# Fitting a minibinder to a LysR substrate-binding domain

The surface this binder covers is an exposed strand edge, flanked by loops and helices rich in leucine and phenylalanine. It belongs to a LysR substrate-binding domain-containing protein from Streptosporangiaceae.

Target sequence: MPSFVTALGDRRFDLALAYLPFGDQAAWDVVDARADRVVQVLTSAYAAPDGPRPPLPDRPRLILGWHPTGRWHTPEEVSAAALELAFSGDDAVLGVTRPWGDRPA

Starting binder, 65 residues: MINSAFALISKDGALIPFRSASSDGYRIAIYKDGKITLLNKYDSKDDLIDFYLIVEDAIKRLQAQ

A model of the two together, with the target as the first chain:
């Protein structure tokens, strides 16, 4: 049971913007159950052909690539992109995920 | 350092679970009425400023619907 569930009580929310790289499926499932709109923010590994399956297959996904200039995106850039997907319902890749060798450190 | 975070947002506020990779659980911040309050009194507000602005924008968009 994820540790934040008690703090939620019986509340539902209009929107969830979630980045849970260390969360297990139970954490993702709690988020999915408690919000009308959910955006799952996922690492660039989810863009790989043999990469992991998204934890919430029916929810919009934002795959974090890197900025074309060779840097990681700021939290503000990521959050703004995620918010846009929450209302559009589309999936997106932020930035670029190929070639893999150009991924910043 | 915070390595996981999400915001659960409604028209009147937000609940923001967050954690570092080295911690064994989530800590909770609450946004309401323009203020962030930490539920765990041992926690720092150091990395929550970025969520403040996005949470405000999300609430405004929800209220405009």

The binder's first strand pairs with the target's Asp14 to Tyr19, while its helix lies along the target's Pro75 to Phe87. Every structure here is computed, and every binding outcome is inferred from those structures without measurement. Each round mutates the template, the best design so far, and is judged against it.

## Round 1: N3W, F6K, A58D

What happens when N3W and F6K alter the first strand and A58D the helix?

Prediction: The trio greatly destabilizes the complex, and no reliable pose emerges. In the template, Asn3 touches target Phe22, Ala58 meets target Leu83, and Phe6 nestles among target Phe4, Ala18, Leu20 and Val31. Burying charges on these oily surfaces is probably costly, though no mutation is tested alone.

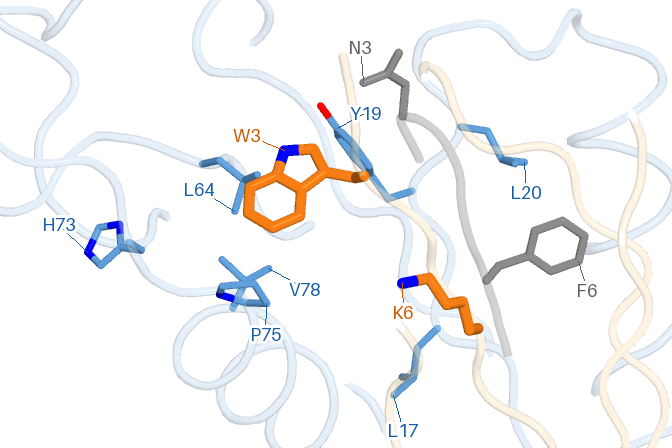
F6K and N3W overlaid on the template's pose near target Leu17, Tyr19 and Leu20, with old side chains gray, new ones orange and target residues blue. Each close-up shows one of several predicted models, with close polar atoms joined by dashes; the text goes by what most predictions agree on, which may be fewer bonds.

## Round 2: R61T

How does the helix take R61T?

Prediction: Binding is about unchanged, so the template stays. Arg61 lies against target Leu83 and Phe87 and forms a salt bridge with target Glu84. The shorter threonine keeps only Phe87, and binder Asp57 also leaves Leu83. That salt bridge appears dispensable.

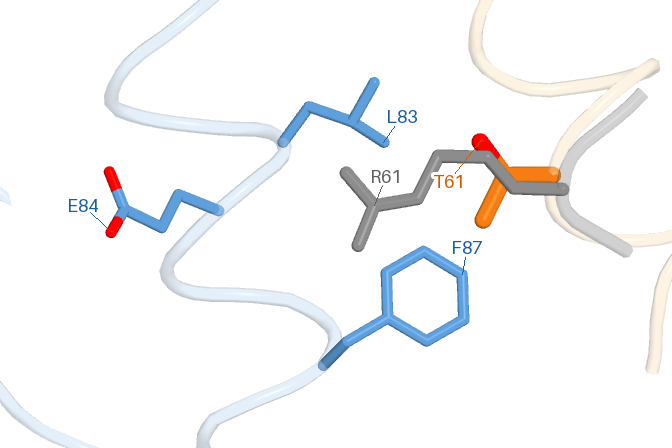
R61T beside target Leu83, Glu84 and Phe87.

## Round 3: A7V, A58I, R61K

What about A7V in the first strand, with A58I and R61K in the helix?

Prediction: Binding weakens sharply, leaving no trustworthy pose. The template's Ala7 pairs its backbone with target Leu17, while Ala58 and Arg61 share target Leu83. A branched isoleucine might crowd the helix contact, but the three effects cannot be separated.

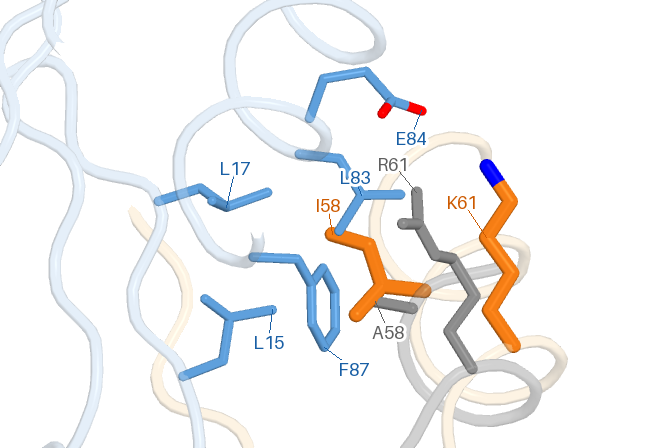
R61K and A58I overlaid on the template's pose near target Leu83, Glu84 and Phe87.

## Round 4: A7L

And A7L on its own?

Prediction: It greatly strengthens binding and becomes the template. Leucine keeps the backbone hydrogen bond to target Leu17 and reaches the ring of target Tyr19, although binder Tyr26 loses target Leu20. Extra hydrophobic cover across the paired strands plausibly explains the gain.

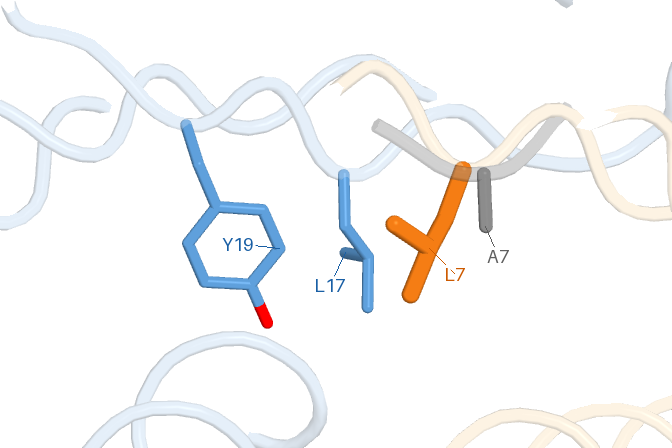
A7L with target Leu17 and Tyr19.

## Round 5: S10N, Y26L, I28Y

What follows from S10N in the first strand, Y26L in a loop and I28Y in the third strand?

Prediction: Together they strongly destabilize the complex. Asn10 improves on serine's faint touch, hydrogen bonding to the backbone of target Arg12 and Asp14. However, Leu26 gives up tyrosine's contacts with target Ser3, Phe4 and Ala27, and Tyr28 only grazes Phe4, which isoleucine packed against. Binder Pro17 loses that ring too, so uncovering it may outweigh the new bonds.

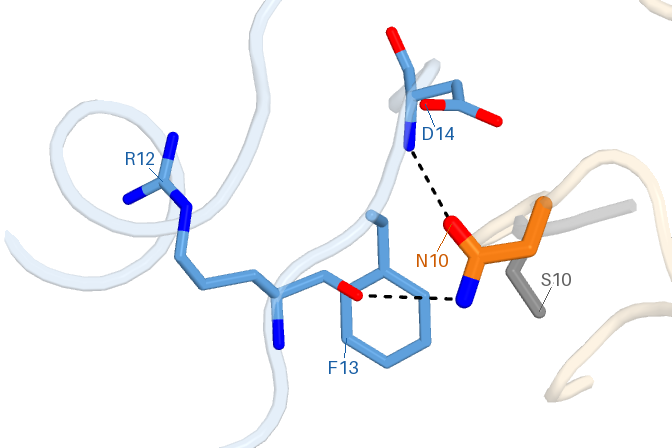
S10N with target Arg12, Phe13 and Asp14.

## Round 6: P17V

Does P17V matter in the second strand?

Prediction: Binding strengthens, and Val17 is carried forward. Both residues touch target Phe4. Binder Tyr26 regains target Leu20 while a few other contacts lapse, so the contacts offer no clear explanation. Valine may simply suit a strand better than proline does.

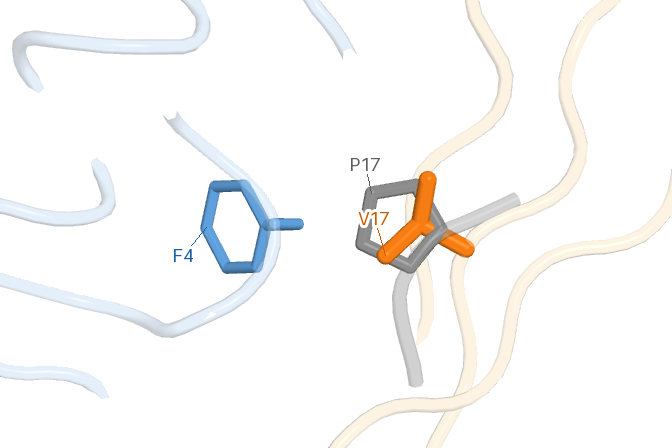
P17V against target Phe4.

## Round 7: N3D

What does N3D do near the binder's amino terminus?

Prediction: The complex is about as stable as before, and Asn3 stays. Aspartate rests on target Phe22 just as asparagine does, suggesting that this peripheral site tolerates a charge.

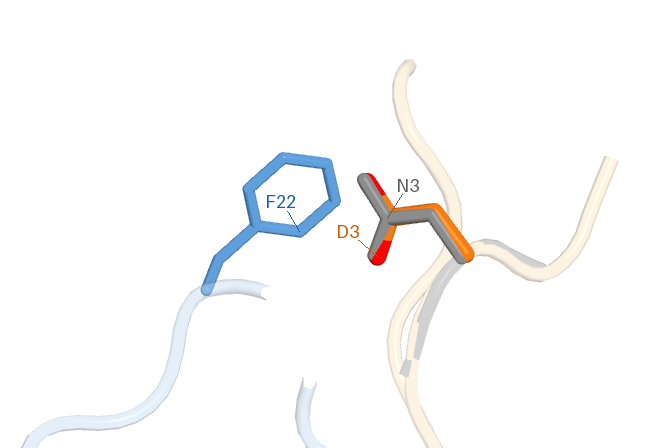
N3D beside target Phe22.

## Round 8: L7Q

How does the first strand respond to L7Q?

Prediction: Binding weakens drastically, with no dependable pose. Leu7 pairs with target Leu17, and glutamine could in principle make the same backbone bond. The likely problem is its polar side chain, in a place where leucine outperforms alanine.

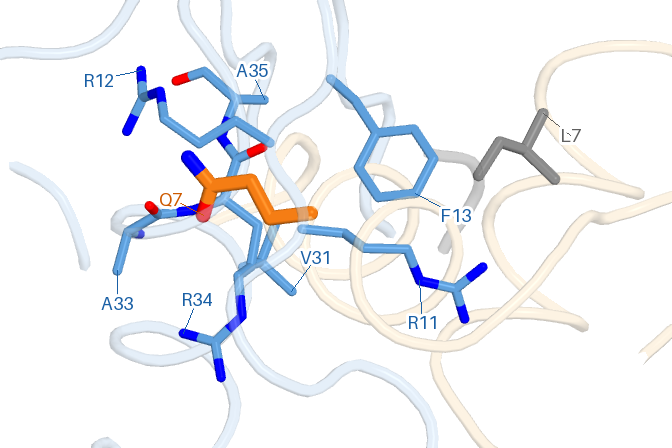
L7Q overlaid on the template's pose, with target Phe13, Val31 and Arg34 among the residues drawn.

## Round 9: D46K

What comes of reversing a helix charge with D46K?

Prediction: The mutation stabilizes the complex and joins the template. Asp46 has no lasting target contact, whereas lysine forms a salt bridge with target Glu76. Binder Leu15 also regains target Leu8. Replacing an acid with a base near that glutamate probably improves the electrostatic match.

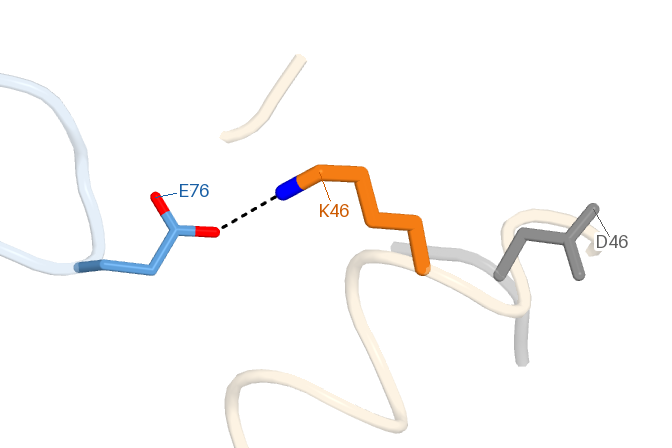
D46K with target Glu76.

## Round 10: K11E

And the opposite reversal, K11E, in the loop after the first strand?

Prediction: This greatly weakens binding. Lys11 makes a backbone hydrogen bond to target Asp14, but glutamate holds no steady contact. The pose shifts, and binder Phe6 loses target Leu8. Repulsion from Asp14 is a reasonable suspect.

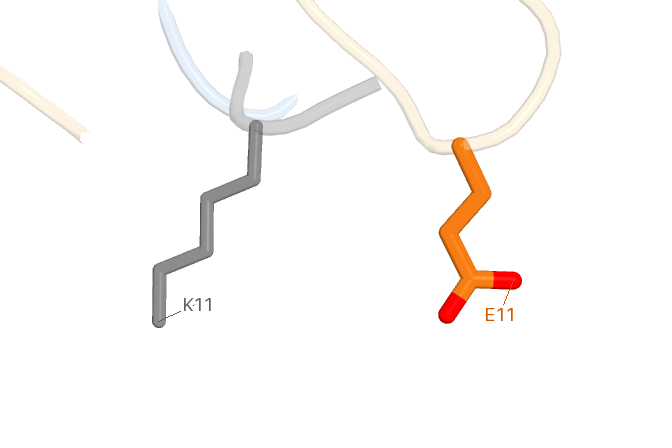
K11E with the old binder overlaid on the new pose, and no target residue near enough to draw.

## Round 11: N3P, S4G, S44N

What if N3P and S4G alter the first strand while S44N alters a loop?

Prediction: The complex becomes far less stable. Pro3 still touches target Phe22, Gly4 only brushes the target as serine does, and position 44 makes no steady contact either way. Yet binder Phe6 loses target Leu8, and the Lys46 salt bridge breaks. Proline and glycine both tend to disrupt strands, which could contribute.

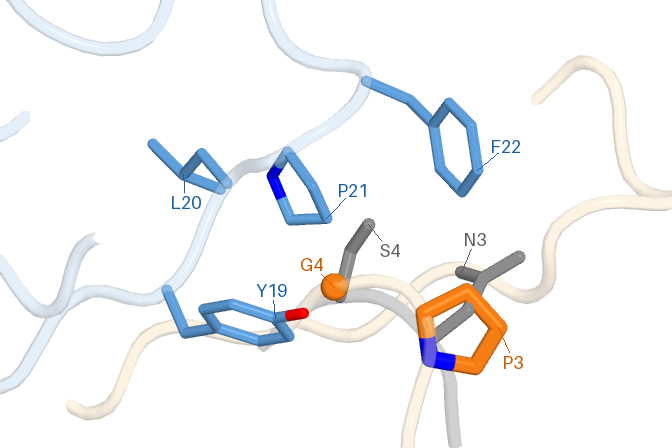
N3P and S4G along target Tyr19 to Phe22.

## Round 12: D12A

What is the effect of D12A, in the loop between the first two strands?

Prediction: Binding weakens severely, and the pose becomes uncertain. Asp12 has no steady target contact, so the contacts do not explain this. Aspartate often supports tight turns, and here it may help shape the binder.

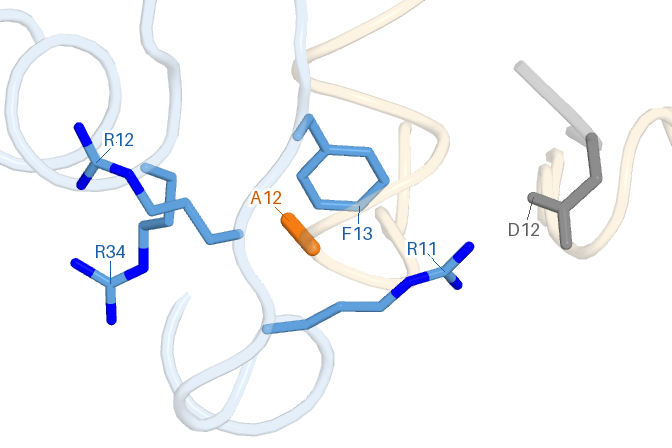
D12A overlaid on the template's pose near target Arg11, Arg12, Phe13 and Arg34.

## Round 13: N3I

How does a hydrophobic residue fare with N3I?

Prediction: Binding barely changes, and the template stands. Isoleucine meets target Phe22, as asparagine and aspartate do. This site seems largely indifferent to polarity.

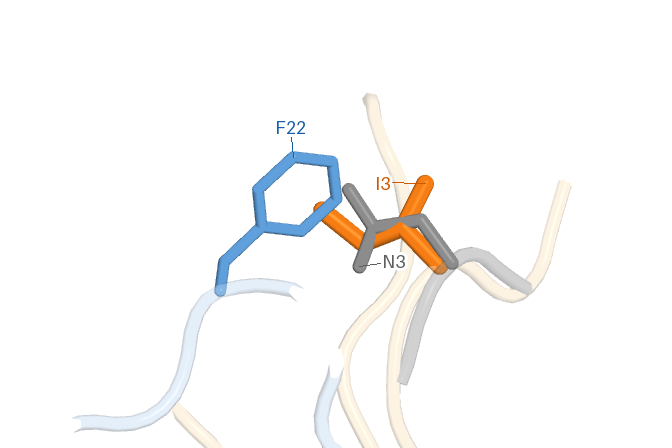
N3I beside target Phe22.

## Round 14: S4Y

What happens one position along, with S4Y?

Prediction: It strongly destabilizes the complex. Serine only skims the target, whereas tyrosine packs against target Leu20, Phe22 and Gly23 and hydrogen bonds to the backbone of the last two. Meanwhile, binder Asn3 loses target Phe22, binder Phe6 loses target Leu8, and the Lys46 salt bridge disappears. The ring may win its local contacts at the expense of the wider fit.

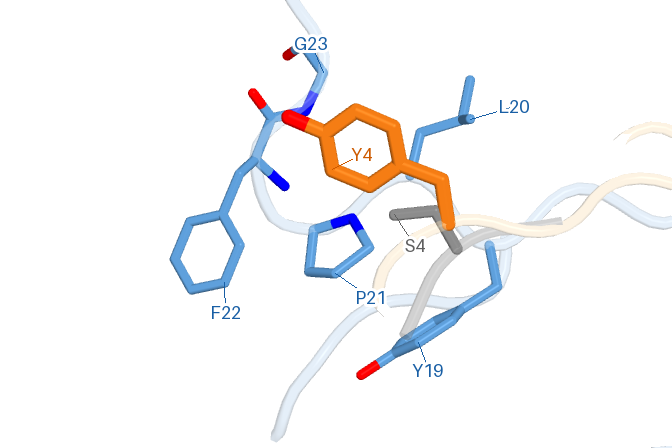
S4Y with target Tyr19 to Gly23.

## Round 15: S4G, A5Y, I28L

What do S4G, A5Y and I28L do together in the binder's sheet?

Prediction: They weaken binding by a large margin. Tyr5 keeps alanine's backbone bond to target Tyr19 and adds packing, Leu28 still touches target Phe4, and Gly4 makes only glancing contact. But binder Phe6 loses target Leu8, binder Leu8 loses target Ala16, and the Lys46 bridge breaks. S4G also appears in round 11, making it a suspect, though it is never isolated.

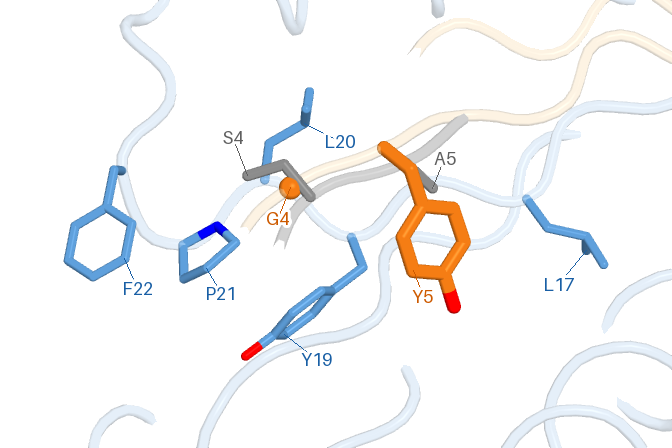
A5Y and S4G beside target Leu17 and Tyr19 to Phe22.

## Round 16: L8M, I36L, D50Y

What about L8M in the first strand, I36L in the fourth and D50Y in the helix?

Prediction: The set strengthens binding, and all three enter the template. Flexible Met8 keeps leucine's contacts with target Leu8, Phe13 and Ala16 and extends to Val31 and Arg34. Tyr50 removes a negative charge near target Glu76, packs on target Pro75 and Ser79, and hydrogen bonds to the Pro75 backbone. Position 36 stays off the interface. The gain comes despite losing the Lys46 salt bridge, and no single mutation can claim it.

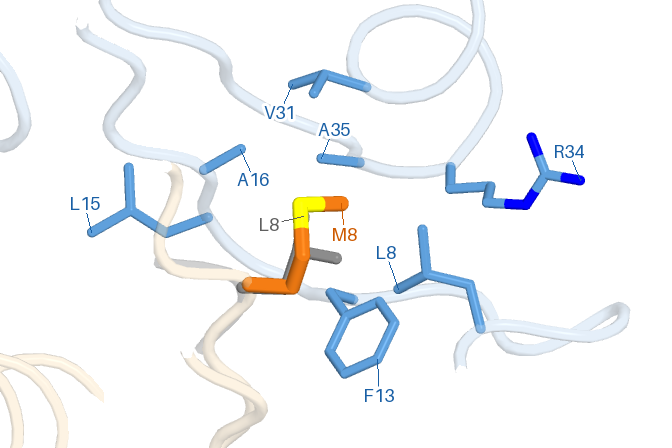
L8M among target Leu8, Phe13, Ala16, Val31 and Arg34.

## Round 17: A5S

Does adding a hydroxyl with A5S make a difference?

Prediction: It destabilizes the complex, so Ala5 stays. Both residues pair their backbone with target Tyr19, leaving the loss unexplained by contacts. A hydroxyl may be less comfortable than a methyl group here.

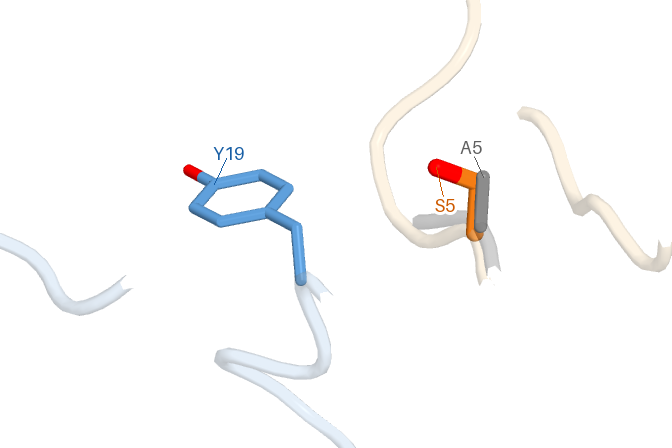
A5S with target Tyr19.

## What this target wants from a binder

The best design comes from round 16 and carries A7L, L8M, P17V, I36L, D46K and D50Y. It is predicted to bind far more strongly than the start, with a confidently modelled interface.

Final binder: MINSAFLMISKDGALIVFRSASSDGYRIAIYKDGKLTLLNKYDSKKDLIYFYLIVEDAIKRLQAQ

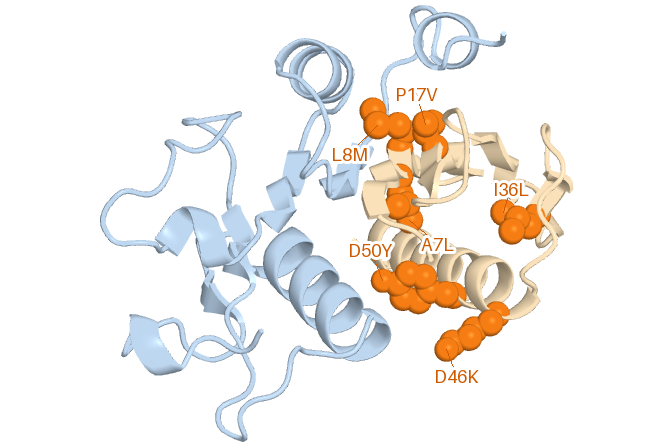
The whole final complex, target pale blue and binder pale orange, with side chains that differ from the start as orange spheres.

The predictions favor a strand whose Ala5, Leu7 and Ile9 pair with the target's backbone, dressed with hydrophobic side chains. Leucine at binder position 7 gives the largest single gain, although its Tyr19 contact does not persist. Binder Phe6 and Met8 cover the patch around target Leu8 and Val31, while binder Val17 and Tyr26 cover target Phe4.

Along the binder's helix, the favored design has lysine at 46 and tyrosine at 50 in place of acids near target Glu76. Binder Ile54 and Leu62 supply hydrophobic contact with target Leu83 and Phe87, respectively. Binder position 3 accepts asparagine, aspartate or isoleucine, and 61 tolerates threonine.

The predictions also favor keeping binder Ser4, Lys11 and Asp12, and avoiding tyrosine at 4, serine at 5, glutamine at 7, glutamate at 11 and alanine at 12. New contacts appear to help only when the strand pairing and the surrounding hydrophobic fit survive.